Client: The target is a PilZ domain-containing protein from Oxalobacteraceae: MTDPRREHVRRLLQVDAYITDSHGQHPLTVQIIDIARMGVAFVSDRPMPTGAQFVLHFSFPGSAIRNEITLTVVHSAPIGTHGRYRNGARFLTISEDCAERIFEYVTTAPA

The starting antibody Fv, with heavy (HC) and light (LC) chains each numbered sequentially, is: VH: QITLKESGPTLVKPTQTLTLTCTVSGFSVSSYATHWIRQPPGKALEWLGVILLSGRKYYNAAFMSRLTITKDNSKNQVVLTMNNMDPVDTATYYCARMSLSMLAIDYWGQGTLVTVSS VL: DIQMTQSPSSLSASVGDRVTITCKASQDIDDVLAWYQQKPGKAPKLLIYDATNRFTGVPDRFSGSGYGTDFTFTISSLQPEDIATYFCQQQDIGSTTFGQGTKLEIK

Structure prediction before any mutation:
Amino acid sequence: MTDPRREHVRRLLQVDAYITDSHGQHPLTVQIIDIARMGVAFVSDRPMPTGAQFVLHFSFPGSAIRNEITLTVVHSAPIGTHGRYRNGARFLTISEDCAERIFEYVTTAPA
Amino acid sequence: QITLKESGPTLVKPTQTLTLTCTVSGFSVSSYATHWIRQPPGKALEWLGVILLSGRKYYNAAFMSRLTITKDNSKNQVVLTMNNMDPVDTATYYCARMSLSMLAIDYWGQGTLVTVSS
Amino acid sequence: DIQMTQSPSSLSASVGDRVTITCKASQDIDDVLAWYQQKPGKAPKLLIYDATNRFTGVPDRFSGSGYGTDFTFTISSLQPEDIATYFCQQQDIGSTTFGQGTKLEIK
């Protein structure tokens, strides 16, 4: 039987979040879909330019801790017919505390 | 200045328990993960285990039955305990800091050679 | 478990040469791969992380490339102080694996 703790590229994470510029301004609400140790996928109401940098703000379910991660958009594509976009992004700057919280989340089997 | 230093016995008899202490400076063991890694003379590096910021531990399956890693945040120390030593365990033992944000070991201790011999 | 296979196991080159060392992972590890330099009698030092990023203070003659399973470490112009053993390393969740090393000597 394979070890269920073996890391996957991503784990499902459905939370409301927002992205800002580097100065904490121009917030845009997004919905996270999944997360991995080096990246995240999220849904937005507008296309995100490839290479654009944003600060992602979110909390894990059941936690009051706010996570802030600088990311760069790798891919943005429309989904459905109503102005929604699925975005893949890679982490650029992440604190050690946040990195451990993500590490623990992605190594724990879904409930 | 970031440093890690391994201390403990350099000679251990077969069947004895090895205890090594890693003392760090320039950072806190509560803020970075710490690995233990060994290198038998002339051979490749061999990962033993890691203790994370939170205190969660992971061990190499080959050693997990006889290996314990603990830490004391107030003393800024990480301790390796390895039971039932054998001459094949002769190696230089390193403690090393890992940055989870880089997913890499960025600072290593100088290492301590432990010889297991009758 | 992920295995890391380095090639060659040893290498002899002249000052000024371009040196290439390869590392192959038994499974896809994306770009989560590091390269270390270990001089005789010394602890390893980090050179490259995430396959391509130079660690602070590492000269630009050292570089890395690759993604997935096949990775390359390059010294663009070999210097006398580069005599060392070089190791690749993958980082998995709760584990890590090192390559067996490549011993680099000057002709």
């Amino acid at each position: 039987m394979t070890d269920p703790r073996r890391e996957h590229v991503r784990r499902l994470l459905q939370v409301d979040a927002y992205i800002t510029d580097s100065h904490g301004q121009h917030p845009l609400t997004v919905q996270i879909i999944d997360i991995a140790r080096m990246g995240v996928a999220f849904v937005s109401d507008r296309p995100m330019p490839t290479g654009a940098q944003f600060v992602l703000h979110f909390s894990f379910p059941g936690s009051a801790i706010r996570n802030e991660i600088t990311l760069t958009v790798v891919h943005s594509a429309p989904i459905g017919t109503h102005g929604r976009y699925r975005n893949g992004a890679r982490f650029l700057t992440i604190s050690e505390d946040c990195a451990e919280r993500i590490f623990e989340y992605v190594t724990t089997a879904p409930a | 200045q970031i440093t890690l230093k391994e201390s403990g016995p350099t000679l251990v008899k077969p069947t004895q328990t090895l205890t090594l202490t890693c003392t760090v400076s320039g950072f806190s063991v509560s803020s970075y993960a710490t690995h233990w890694i060994r290198q038998p003379p002339g051979k490749a590096l061999e990962w033993l285990g890691v203790i994370l910021l939170s205190g969660r531990k992971y061990y190499n399956a080959a050693f997990m039955s006889r290996l314990t890693i603990t830490k004391d945040n107030s003393k800024n120390q990480v301790v390796l305990t390895m039971n039932n030593m054998d001459p094949v365990d002769t190696a230089t033992y390193y403690c090393a800091r890992m940055s989870l944000s880089m997913l890499a070991i960025d600072y290593w201790g100088q290492g301590t050679l432990v010889t297991v011999s009758s | 478990d992920i295995q890391m296979t380095q090639s060659p196991s040893s290498l002899s080159a002249s000052v000024g040469d371009r040196v290439t060392i390869t590392c192959k992972a038994s499974q896809d590890i994306d770009d989560v791969l590091a390269w270390y330099q270990q001089k005789p009698g010394k602890a390893p030092k980090l050179l490259i992380y995430d396959a391509t990023n130079r660690f602070t203070g590492v000269p630009d003659r050292f570089s890395g490339s690759g993604y997935g399973t096949d990775f390359t470490f390059t010294i663009s112009s070999l210097q006398p102080e580069d005599i060392a053993t070089y190791f690749c390393q993958q980082q998995d969740i709760g584990s890590t694996t090192f390559g067996q090393g490549t011993k680099l000597e000057i002709k």

Consultant: Every structure and outcome here is a computed prediction, with no binding measurements behind it.

Client: The first round is HC Y32F, at a CDR-H1 tyrosine resting against target E96. If that is the only difference from the start, does predicted binding stay the same?

Consultant: Yes, about the same. Phenylalanine still lies against target E96, so the hydroxyl seems dispensable. The start remains the working design.

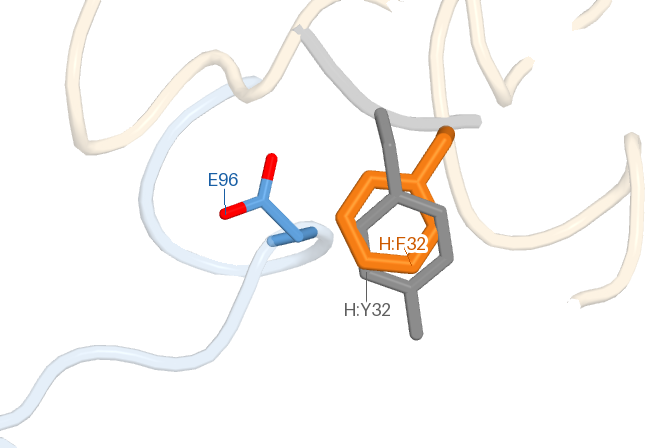
HC Y32F beside target E96, with the old side chain gray, the new one orange and target residues blue. Only one of the repeated predictions is pictured each time, with dashes for its possible hydrogen bonds; only those that persist from model to model count as bonds in the text.

Client: Next is HC L53R + LC I93Y. The CDR-H2 leucine touches target E96 and E100, with a backbone hydrogen bond to the latter, and the CDR-L3 isoleucine touches target F103 and T107. Stronger or weaker than the working design?

Consultant: Predicted weaker. No reliable pose emerges to show new contacts. Either larger side chain might crowd the target helix, but their effects can't be separated.

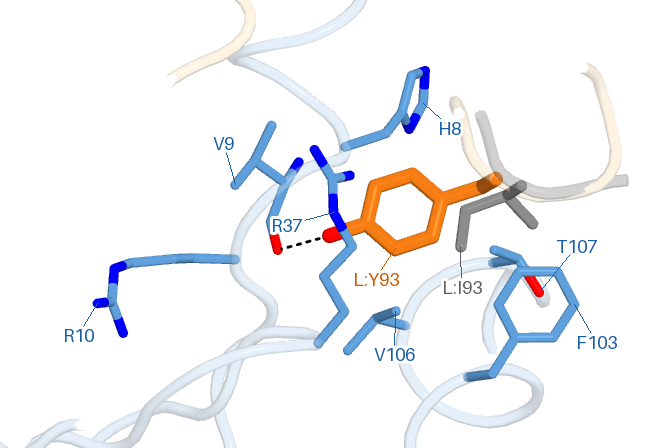
LC I93Y with nearby target residues, including R37, F103 and T107.

Client: HC L100, in CDR-H3, leans on target E100 and hydrogen-bonds to target E96 through its backbone. Does HC L100E impair binding?

Consultant: Yes, severely, according to the prediction, and the pose is uncertain. A negative charge replacing a hydrophobic side chain is probably repelled by those two glutamates.

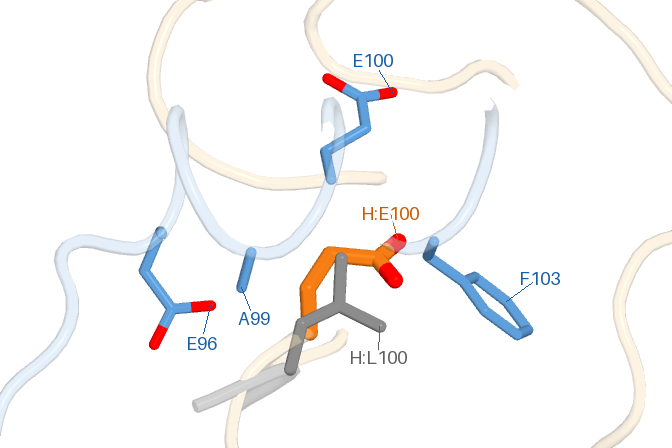
HC L100E with target E96, A99, E100 and F103.

Client: HC S31 only grazes target E96, while HC L52 sits against target E100 and F103. Briefly, HC S31D + HC L52I and binding?

Consultant: The pair is predicted to impair it, leaving no dependable pose. Added negative charge near target E96 could be responsible, as could isoleucine's different branching.

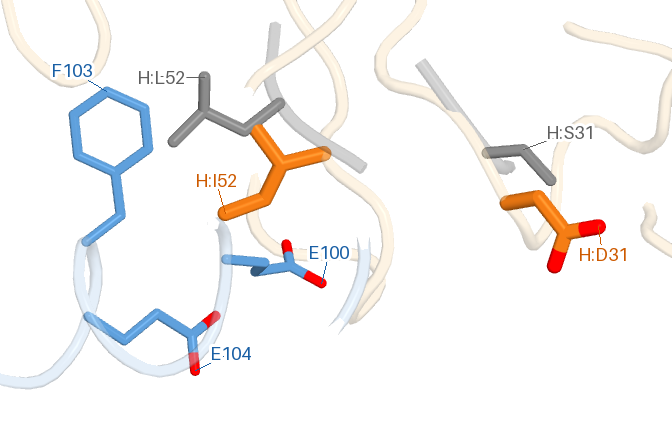
HC S31D + HC L52I with target E100, F103 and E104.

Client: HC R56, in CDR-H2, packs against target E104 and forms a salt bridge with it. With HC R56K alone, would binding stay the same?

Consultant: Yes, the prediction is about level. Lysine keeps the charge but hardly reaches target E104, which suggests that this salt bridge contributes little.

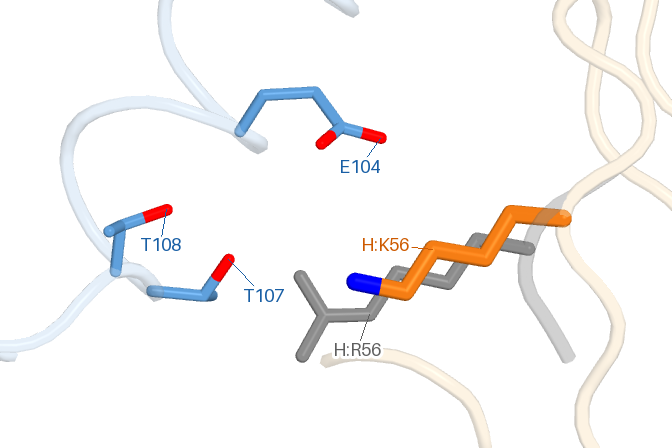
HC R56K with target E104, T107 and T108.

Client: HC L52Q + LC I93Y replaces the leucine on target E100 and F103 and the isoleucine on target F103 and T107. Is that a stronger binder or a weaker one?

Consultant: A much weaker one in the model, with no trustworthy pose. Disturbing two hydrophobic contacts around target F103 is a plausible cause, though neither mutation is assessed alone.

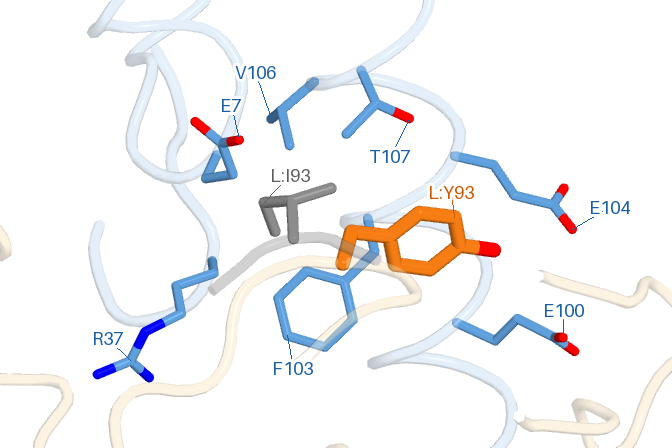
LC I93Y with nearby target residues, including F103, V106 and T107.

Client: LC Q27, in CDR-L1, has no consistent contact with the target. Does LC Q27D hurt binding?

Consultant: No, predicted binding is left intact. The aspartate gains a salt bridge to target R5, perhaps too exposed to water to add much. The mutation isn't kept.

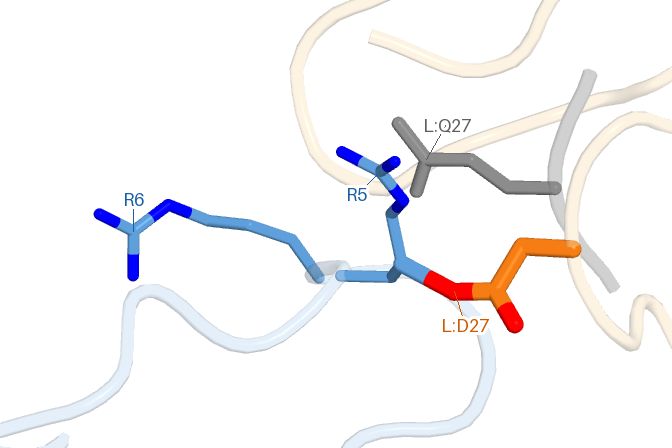
LC Q27D with target R5 and R6.

Client: HC S54, in CDR-H2, hydrogen-bonds to target E100 through both backbone and side chain. In brief, what does HC S54D do to binding?

Consultant: It sharply impairs modelled binding. The pose is unresolved, but aspartate would replace a hydrogen-bond donor with a like charge right beside target E100.

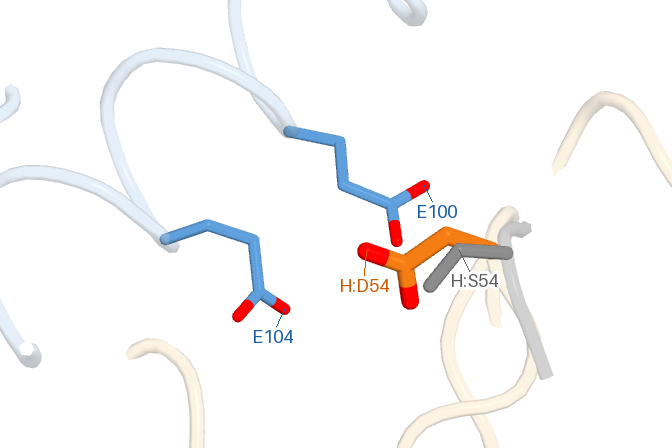
HC S54D laid onto the working design's pose, with target E100 and E104.

Client: HC R56F + HC S99G changes the arginine paired with target E104 and a CDR-H3 serine hydrogen-bonded to target E96. With only those differences, would binding hold steady?

Consultant: No, it is expected to fall steeply, and no clear pose forms. Glycine removes a hydroxyl and may loosen the loop, while phenylalanine drops the charge that lysine preserves. Either could matter.

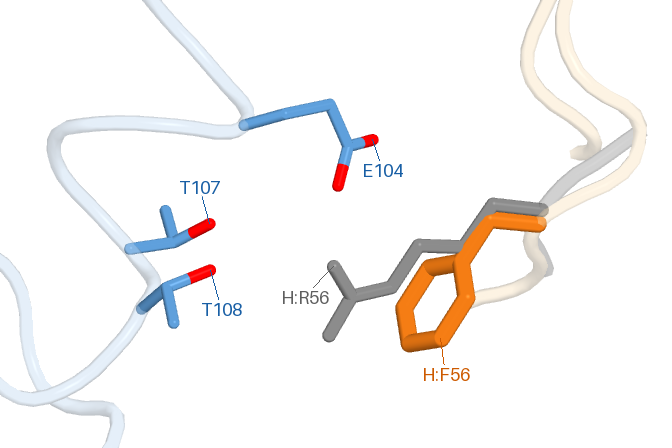
HC R56F laid onto the working design's pose, with target E104, T107 and T108.

Client: HC S101, in CDR-H3, touches target I94 and makes backbone and side-chain hydrogen bonds to target E96. Which describes HC S101Y, stronger or weaker?

Consultant: Far weaker, by prediction. Without a reliable pose the reason is a guess, but the tyrosine ring may be too bulky for the space beside target I94.

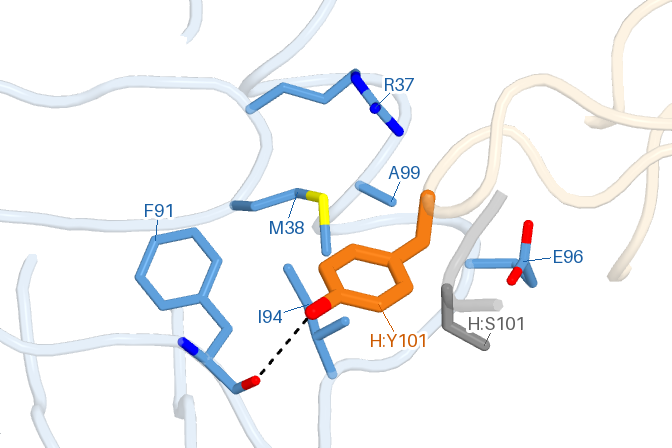
HC S101Y with nearby target residues, including M38, I94 and E96.

Client: LC Q91, in CDR-L3, just brushes target R37. Does LC Q91D impair binding?

Consultant: No, computed binding is about unchanged. The aspartate makes a backbone hydrogen bond to target R37, and LC D92 gains a salt bridge to the same arginine, but LC I93 leaves target T107. These changes may cancel. The working design is still the start.

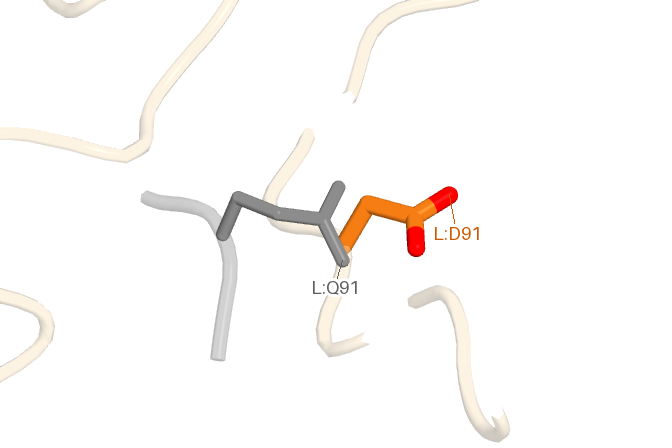
LC Q91D, with no target residue near enough to be drawn.

Client: HC S101I replaces the serine that touches target I94 and hydrogen-bonds to target E96. Briefly, its effect on binding?

Consultant: A large predicted improvement, and this becomes the working design. Isoleucine packs against target I94 and E96, with backbone hydrogen bonds to target R37 and E96. The pose shifts: LC D50 gains a salt bridge to target R37, LC D31 a hydrogen bond to target H8, and LC Y67 one to the backbone of target E7. LC I93 loses target T107.

Given the tyrosine result, the site seems to suit a compact hydrophobic side chain, and serine's hydroxyl appears unnecessary.

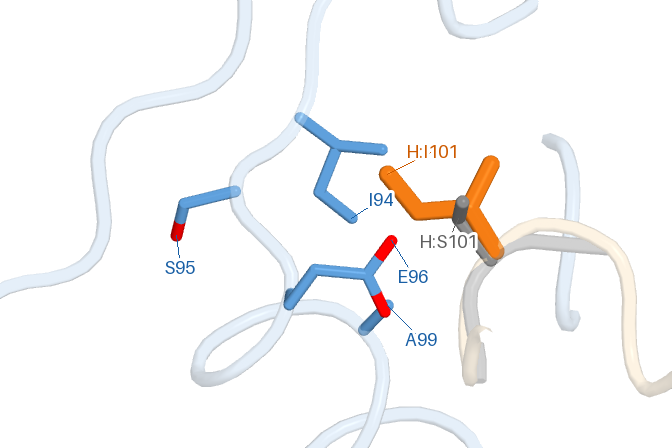
HC S101I with target I94, S95, E96 and A99, the previous binder laid onto the new pose.

Client: HC L100 now lies against target A99 and E100, still with its backbone bond to target E96. If HC L100M is the only change, does binding remain the same?

Consultant: No, it is predicted to increase, so the mutation is carried forward. Methionine keeps those contacts and adds target F103. Its flexible chain probably reaches the ring without the charge penalty of glutamate.

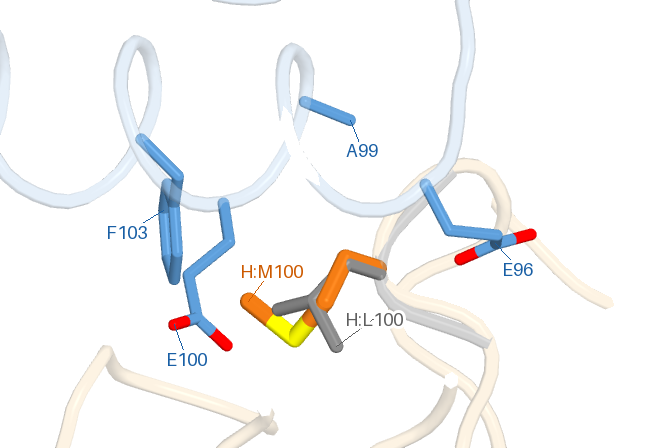
HC L100M with target E96, A99, E100 and F103.

Client: LC V32, in CDR-L1, scarcely meets target R37, and LC G94, in CDR-L3, has no stable contact. Does LC V32E + LC G94K make a stronger binder or a weaker one?

Consultant: A stronger one in the prediction, and both join the working design. The glutamate rests on target H8 and forms a salt bridge with target R37. The lysine lies against target F103 and hydrogen-bonds to the backbone and side chain of target T107.

Elsewhere, HC Y58 gains a hydrogen bond to target E104, and HC M102 a backbone one to target R37. HC L53 stops packing against target E100, LC I93 leaves target E104, and LC Y67 loses its bond to target E7. Charge pairing and lysine's reach could both help, so the credit stays with the pair.

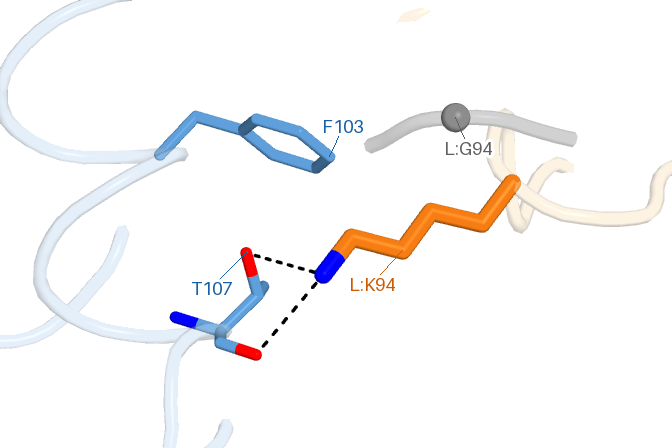
LC G94K with target F103 and T107.

Client: HC L52 now touches target E100, and LC E32 engages target H8 and R37. Does HC L52Q + LC E32D impair binding?

Consultant: Yes, predicted binding drops. Glutamine still touches target E100, while aspartate keeps the salt bridge and hydrogen-bonds to target H8. HC L53 regains its packing against target E100, and LC D30 picks up target H8 and V9. However, the new HC Y58 and HC M102 hydrogen bonds disappear, and LC K94 comes off target F103. Those losses may outweigh the gains, though the contacts don't reveal which mutation is responsible.

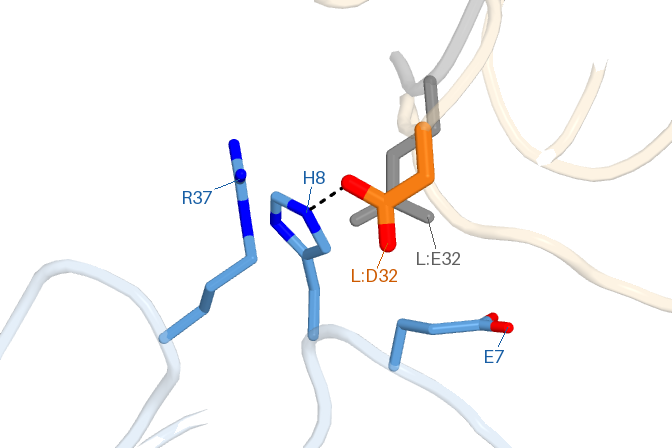
LC E32D with target E7, H8 and R37.

Client: HC Y32 still rests against target E96. With HC Y32K as the only difference, would binding stay the same?

Consultant: Yes, roughly, in the model. Lysine keeps the packing and adds a salt bridge to target E96, and the contacts don't explain why that brings no gain. The tyrosine stays.

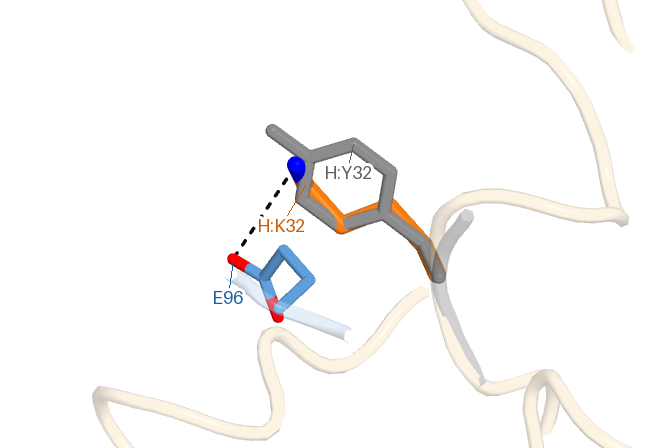
HC Y32K beside target E96.

Client: Which design ranks highest overall?

Consultant: The one carrying HC L100M + HC S101I + LC V32E + LC G94K. It has a confidently modelled interface and is predicted to bind far better than the start: VH: QITLKESGPTLVKPTQTLTLTCTVSGFSVSSYATHWIRQPPGKALEWLGVILLSGRKYYNAAFMSRLTITKDNSKNQVVLTMNNMDPVDTATYYCARMSMIMLAIDYWGQGTLVTVSS VL: DIQMTQSPSSLSASVGDRVTITCKASQDIDDELAWYQQKPGKAPKLLIYDATNRFTGVPDRFSGSGYGTDFTFTISSLQPEDIATYFCQQQDIKSTTFGQGTKLEIK

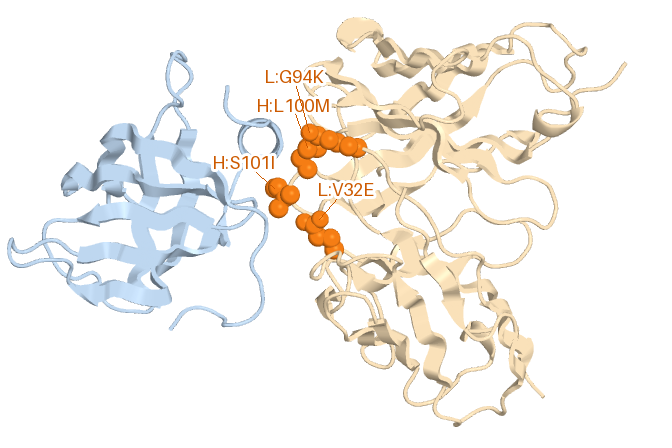
The whole final complex, with the target pale blue, the binder pale orange and side chains that differ from the start as orange spheres.

Client: So what does this target want from a binder?

Consultant: Most clearly, the predictions favor medium-sized hydrophobic side chains in CDR-H3: isoleucine at HC 101 against target I94, and methionine at HC 100 reaching target F103. As a pair, they also favor glutamate at LC 32 for target R37 and lysine at LC 94 for target F103 and T107.

They support keeping the small hydrogen-bond donor HC S54 beside target E100. HC S99, HC L52, HC L53 and LC I93 look worth keeping too, though that evidence comes only from paired mutations.

They disfavor acidic residues at HC 54 and HC 100, facing the target's acidic helix, and a bulky ring at HC 101. HC 32, LC 27 and LC 91 tolerate the substitutions tried, but the extra salt bridges that result bring no predicted gain.